The target was an HPr family phosphocarrier protein from a Poribacteria bacterium, possibly a single domain of it. Its site consisted mostly of helices and loops, with exposed methionine, isoleucine and valine side chains alongside several charged residues.

Target sequence: MVAKKNIIVSMRIDVKKANRIADVAKGFESKISLQKELMKANAKSIMGVIMLVADEGDELEIIADGVDSDAAIKTLENLISG

Starting binder, a nanobody (VHH): EVKLVESGGGLVQPGGSLRLSCAASGFTVSFAVMGWYRQTPGKQRDLVADIRPNGGKFYGDSVKGRFTISRDNTKNTVYLQMNSLKPEDTAVYYCARIDVTDDSVIRYWGQGTQVTVSS

Modelled complex:
């Protein structure tokens, strides 16, 4: 089951935040992507998330495909936008 | 072995400019996340600027618009151009390679170079 949600980054995704995002994302069975404009990253990859260069105010789309996709989106939205 | 050598620090008056250099060996700087950090006595190291393999950059809020991180891949060197320097920019500046794996982030540091902004 694929779920998607557009969010606004509330705090710069620096190396520390990227590490936290990837760690949290690894707790879900779903395949999870973060997309900024044309750039798409595996949310479970620290380097992938770092390469987005996502700063406060940027729009991201969370894309989750799996049995826990709704929970994954909610959790990652809270982490990135909250 | 990873080696980072900073140079270009010194004493400068407010409003002045400096360019810091970080010569790297043991890896290719364009494949790594590279950064400049600074530290004042009694405080932790703060991010000044970093640059990602794809060229994406972040700057600390207090230096944005005044400092520029760049790299020269033919010299395997990362630079920090510091303009409009202020007394609060006084610190030891460290070059860092930020080594990112699936599970961890490990930082390799240079020895540091002192920047002092004083009349």
């Amino acid at each position: 089951m694929v779920a998607k949600k557009n969010i606004i980054v509330s705090m710069r995704i620096d190396v520390k935040k990227a590490n936290r995002i990837a760690d949290v994302a690894k707790g879900f069975e779903s395949k999870i992507s973060l997309q900024k404009e044309l750039m798409k990253a595996n949310a479970k990859s620290i380097m992938g998330v770092i390469m987005l260069v996502a700063d406060e105010g940027d729009e991201l789309e969370i894309i989750a495909d799996g049995v826990d996709s709704d929970a994954a989106i909610k959790t990652l939205e809270n982490l990135i936008s909250g | 072995e990873v080696k980072l050598v900073e140079s270009g620090g010194g004493l400068v008056q407010p409003g002045g400019s400096l360019r810091l250099s970080c010569a790297a060996s043991g890896f290719t700087v364009s494949f790594a996340v590279m950064g400049w950090y600074r530290q004042t006595p009694g405080k932790q190291r703060d991010l000044v600027a970093d640059i990602r393999p794809n060229g994406g950059k972040f700057y600390g809020d207090s230096v944005k618009g005044r400092f520029t991180i760049s790299r020269d891949n033919t010299k395997n060197t990362v630079y920090l151009q510091m303009n409009s320097l202020k007394p609060e920019d006084t610190a030891v500046y460290y070059c860092a390679r930020i080594d990112v794996t699936d599970d961890s982030v490990i930082r390799y540091w240079g020895q540091g170079t002192q920047v002092t902004v004083s009349s």

All structures were predicted, and all binding changes came from a model's scoring of those interfaces, not from measurement. Numbering is sequential along each chain, and residues are the binder's unless assigned to the target.

## Arg107→Phe

Arg107 in CDR3 only grazed target Val15. With phenylalanine in its place, the mutant was superior by the score and became the best design so far. Phe107 made no consistent contact with the target, but Phe58 in CDR2 gained packing against target Ile13 and Asp14. Any benefit was therefore probably indirect.

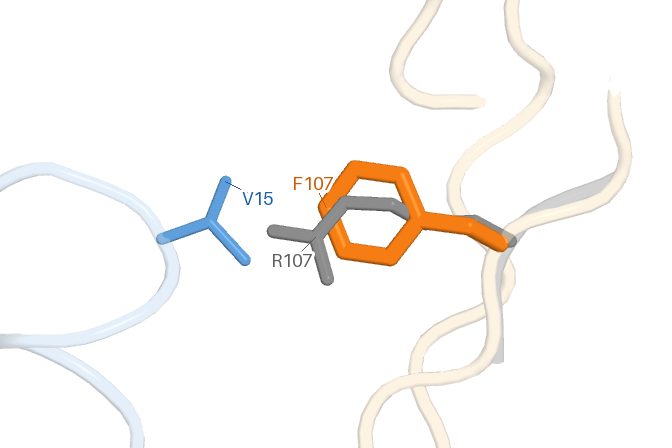
Arg107→Phe beside target Val15, with the old side chain gray, the new one orange and the target blue. The close-ups each come from a single predicted structure, whose polar contacts are dashed; the discussion ignores those that don't recur across predictions.

## Val100→Tyr

Val100 in CDR3 lay against target Ile46, Met47 and Ile50. The predicted effect of tyrosine was strongly negative, and valine stayed. The mutant could not be placed on the target with confidence. A small branched side chain suits close packing against a hydrophobic helix, and the large phenol ring probably did not fit.

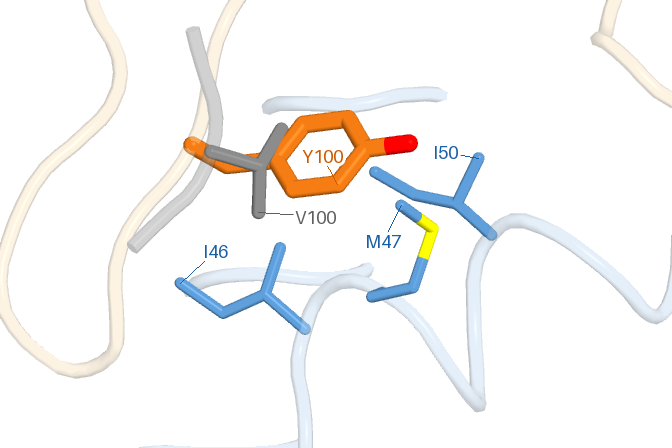
Val100→Tyr with target Ile46, Met47 and Ile50.

## Lys57→Ile

Lys57 in CDR2 had only marginal contact with target Val53. The isoleucine mutant was expected to be a stronger binder and was carried forward. Its contact was just as slight, so new packing did not explain the gain. The β-branched side chain may have steadied the loop.

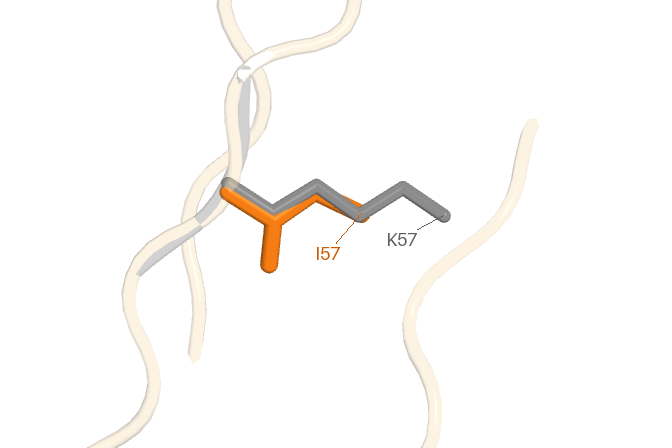
Lys57→Ile, with no target residue near enough to draw.

## Phe58→Arg

Phe58 in CDR2 rested on target Arg12, Ile13, Asp14, Val53 and Asp55. Arginine here was far inferior by the score and was dropped. No reliable binding arrangement emerged. Although two target aspartates offered possible partners, a flexible cation probably could not replace the ring's packing, and target Arg12 may have repelled it.

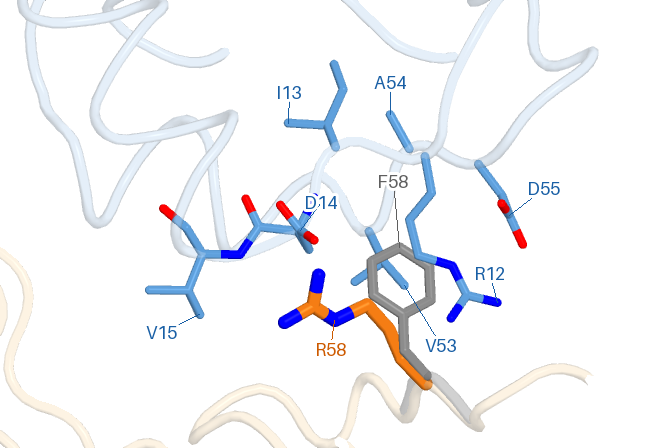
Phe58→Arg laid onto the earlier design's pose, with target Arg12 to Val15 and Val53 to Asp55.

## Asp50→Ser

Serine replaced Asp50, a CDR2 residue that just brushed target Val15. The result was expected to be a much weaker binder, so aspartate was retained. The complex could not be modelled confidently. So faint an original contact did not account for this, though Asp50 may have supported neighbouring loops within the nanobody.

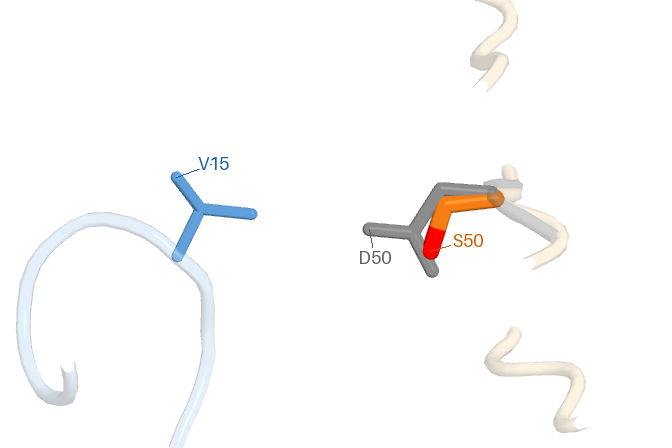
Asp50→Ser laid onto the earlier design's pose, with target Val15.

## Ile57→Asp

Ile57, in light contact with target Val53, was changed to aspartate. The predicted effect was negative, and isoleucine remained. Asp57 kept that light contact, while neighbouring Phe58 lost its packing on target Asp14. Since lysine had also ranked below isoleucine, charge of either sign seemed less suitable here.

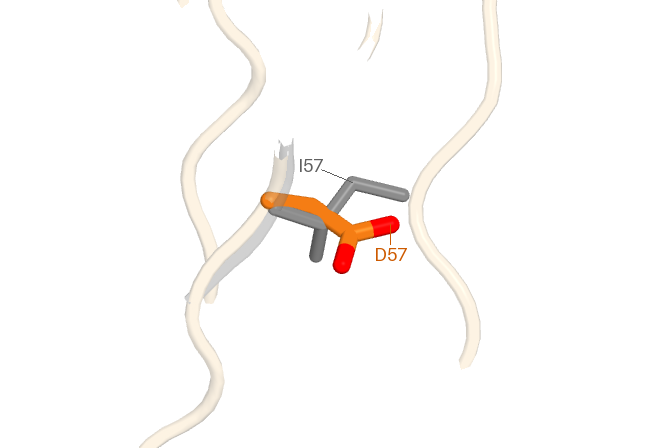
Ile57→Asp, with no target residue within drawing range.

## Phe58→Glu

Glutamate took the place of the Phe58 ring, which lay across target Arg12 to Asp14, Val53 and Asp55. By the score, this mutant was far inferior to the best design so far and was set aside. Its placement on the target was uncertain. With both charges faring badly, loss of the ring's packing was a likely shared cause, perhaps compounded here by the target's aspartates.

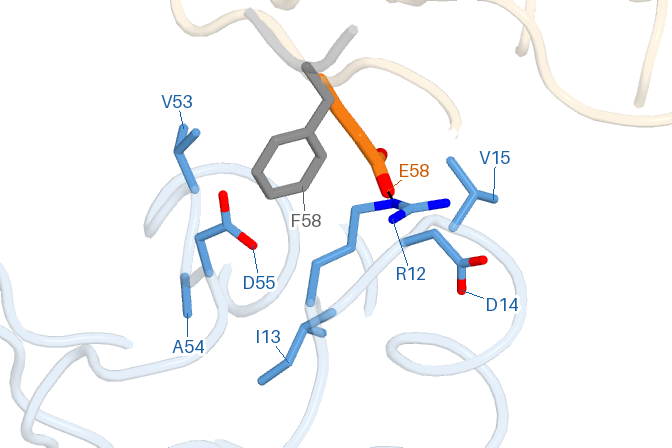
Phe58→Glu with target Arg12 to Val15 and Val53 to Asp55.

## Gly56→Pro

Gly56 in CDR2 scarcely reached target Val53. Proline had a large negative predicted effect and was not kept. The model found no dependable pose. Glycine allows backbone angles that proline's ring forbids, so the substitution may have distorted the turn between the contacting residues of CDR2.

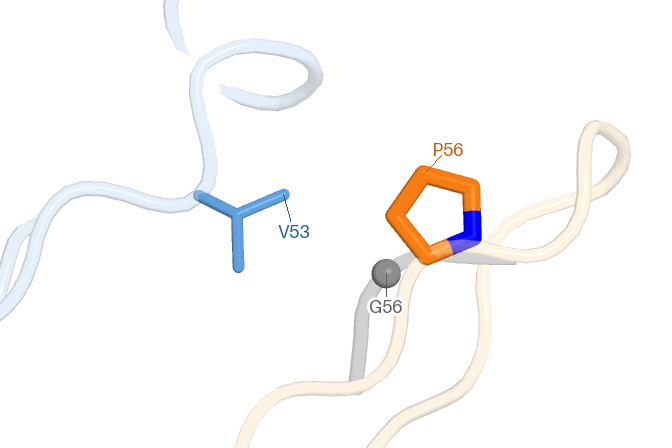
Gly56→Pro with target Val53.

## Asn54→Gly

Asn54 in CDR2 packed against target Met51 and hydrogen-bonded to its backbone. A much weaker binder was expected with glycine, and asparagine stayed. Gly54 had no persistent target contact. Losing both the bond and the packing probably explained the drop, and added loop flexibility may have contributed.

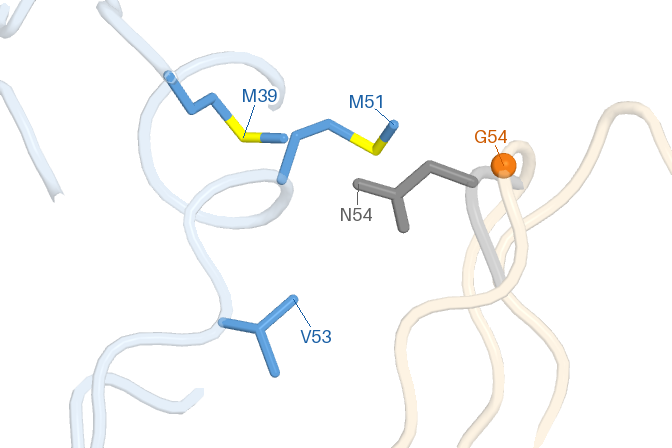
Asn54→Gly with target Met39, Met51 and Val53.

## Pro53→Leu

Pro53 in CDR2 also sat against target Met51. The leucine mutant was far inferior by the score and went no further. Leu53 still packed on that methionine, and new contacts appeared: a salt bridge from Asp61 to target Arg12, a backbone hydrogen bond from Thr101 to target Met47, and a hydrogen bond from Asp102 to target Ser45.

However, Val33 lost its packing on target Met47, and the Asp102 backbone lost its bond to target Lys26. The new polar contacts apparently could not make up for these losses or for proline's rigidity.

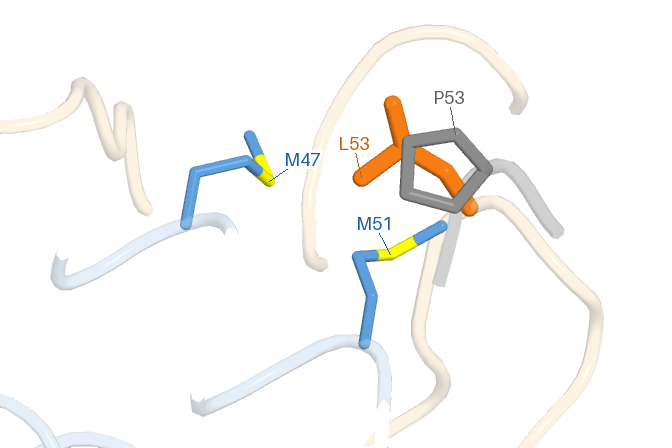
Pro53→Leu with target Met47 and Met51.

## Asp103→Leu

Asp103 in CDR3 formed a salt bridge with target Lys26. For leucine, the predicted effect was strongly negative, leaving the best design so far unchanged. Leu103 found no stable partner, the nanobody shifted on the target, and Phe58 lost contact with target Asp14. The charge pair had probably helped fix the binder's orientation.

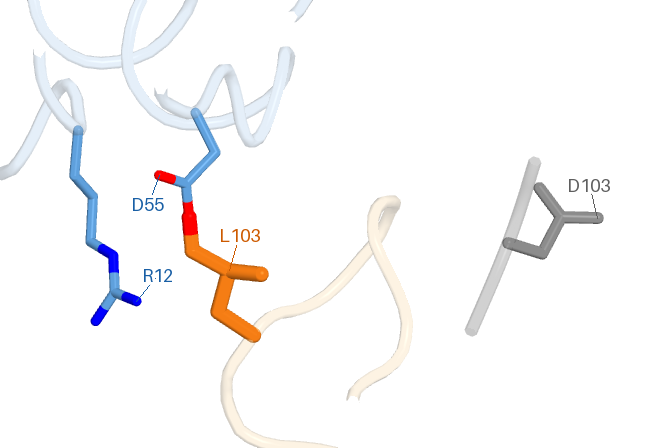
Asp103→Leu with target Arg12 and Asp55, the earlier binder laid onto the mutant's pose.

## Pro53→Val

Valine was substituted for Pro53, which packed against target Met51. This mutant was expected to bind much more weakly, and proline was kept. The new valine made no steady target contact. Lys64 gained a salt bridge to target Asp55, and the new Thr101 and Asp102 hydrogen bonds seen with leucine recurred. Val33 again lost target Met47, suggesting that proline held a loop shape that let CDR1 and CDR2 engage both methionines.

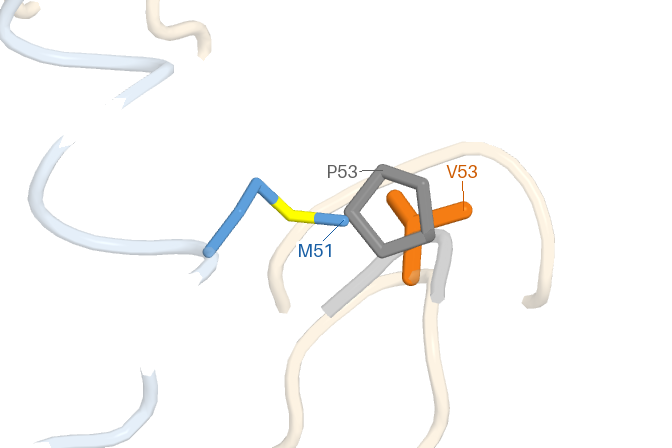
Pro53→Val with target Met51.

## Ala32→Asn

Ala32 in CDR1 had no regular contact with the target. Asparagine had a positive predicted effect, making this the best design so far. Asn32 did not engage the target consistently either, and Phe58 lost its packing on target Asp14. The contacts did not explain the gain, but they showed that a higher rank did not require that packing.

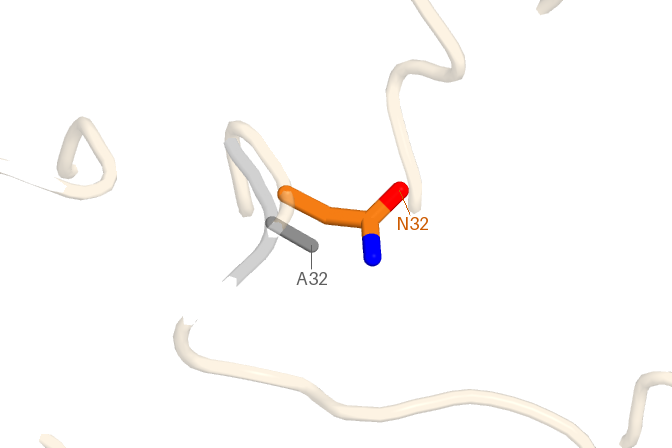
Ala32→Asn, with no target residue close enough to show.

## Ile98→Phe

Ile98 in CDR3 leaned on target Val15. Changing it to phenylalanine gave a mutant that was inferior by the score and was not adopted. Phe98 packed on the same valine. The difference probably lay in shape, with a branched aliphatic group fitting better than a larger, flat ring.

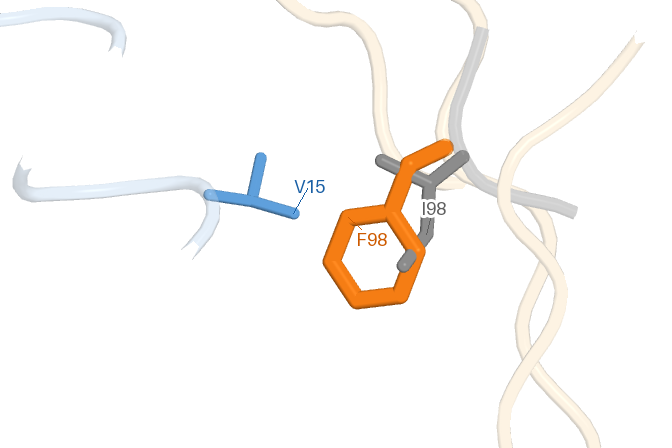
Ile98→Phe with target Val15.

## Ile57→Tyr

Ile57, at the edge of contact with target Val53, was replaced by tyrosine. A weaker binder was expected, so isoleucine stayed. The larger side chain still only skimmed that valine. Isoleucine had now outranked lysine, aspartate and tyrosine, which suggested a local preference for a compact, nonpolar residue.

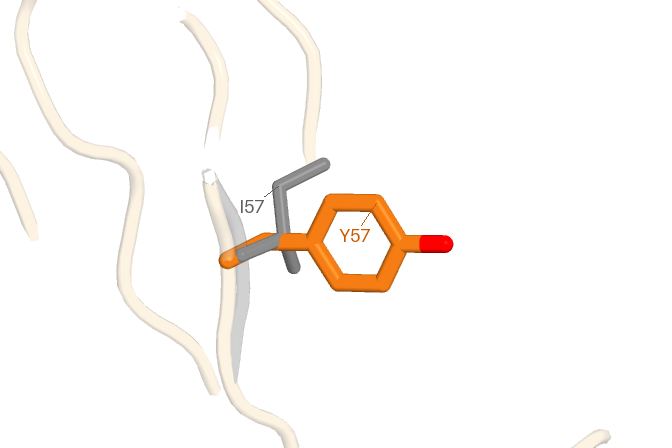
Ile57→Tyr, with no target residue near enough to appear.

## Phe58→Gln

In the best design so far, Phe58 packed against target Arg12, Val53, Ala54 and Asp55. The predicted effect of glutamine was negative, and phenylalanine was retained. Gln58 hydrogen-bonded to target Asp55 and to the backbones of target Ile13 and Ala54. Asp61 gained a salt bridge with target Arg12 but also approached the like-charged target Glu56. The neutral amide seemed better tolerated than either charged replacement, yet its hydrogen bonds apparently did not repay the loss of aromatic packing.

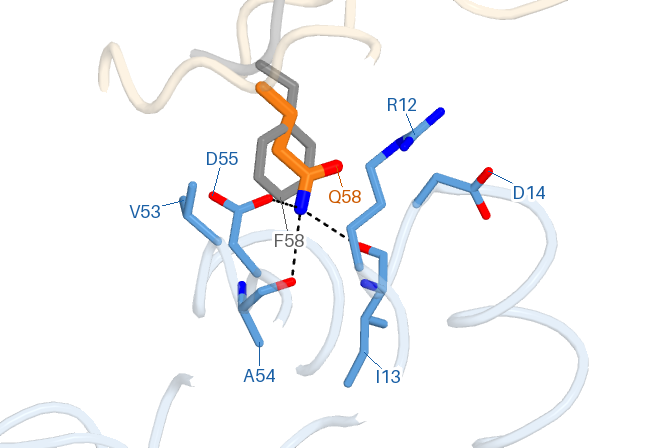
Phe58→Gln with target Arg12 to Asp14 and Val53 to Asp55.

## The design and its interface

The best design overall carried Ala32→Asn/Lys57→Ile/Arg107→Phe and was far superior to the start by the score. Its interface was predicted with confidence, although it placed framework Lys64 near the like-charged target Arg12.

Final sequence: EVKLVESGGGLVQPGGSLRLSCAASGFTVSFNVMGWYRQTPGKQRDLVADIRPNGGIFYGDSVKGRFTISRDNTKNTVYLQMNSLKPEDTAVYYCARIDVTDDSVIFYWGQGTQVTVSS

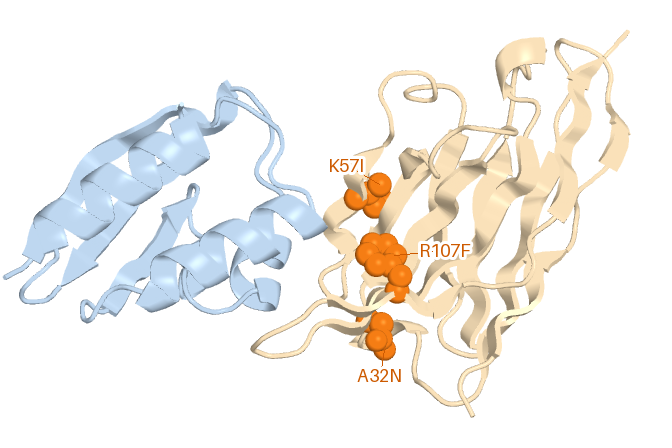
The final complex, with the target pale blue, the binder pale orange and side chains that differ from the start as orange spheres.

The predictions favored compact hydrophobic side chains against the target's helices: Val100 on target Ile46, Met47 and Ile50, Ile98 on target Val15, and rigid Pro53 on target Met47 and Met51. Against the target's loops they favored aromatic Phe58. The preferred polar anchors were Asn54, bonded to the backbone of target Met51, and acidic Asp103, paired with target Lys26. Val33, Arg52, Tyr59, Asp102 and Val105 also made contacts but were never varied.

Where contact was slight or absent, the predictions preferred Asn32, Ile57 and Phe107, along with the original Asp50 and Gly56. They argued against aromatic bulk at 57, 98 or 100, charge at 57 or 58, proline at 56, and giving up Pro53 or Phe58 for extra hydrogen bonds.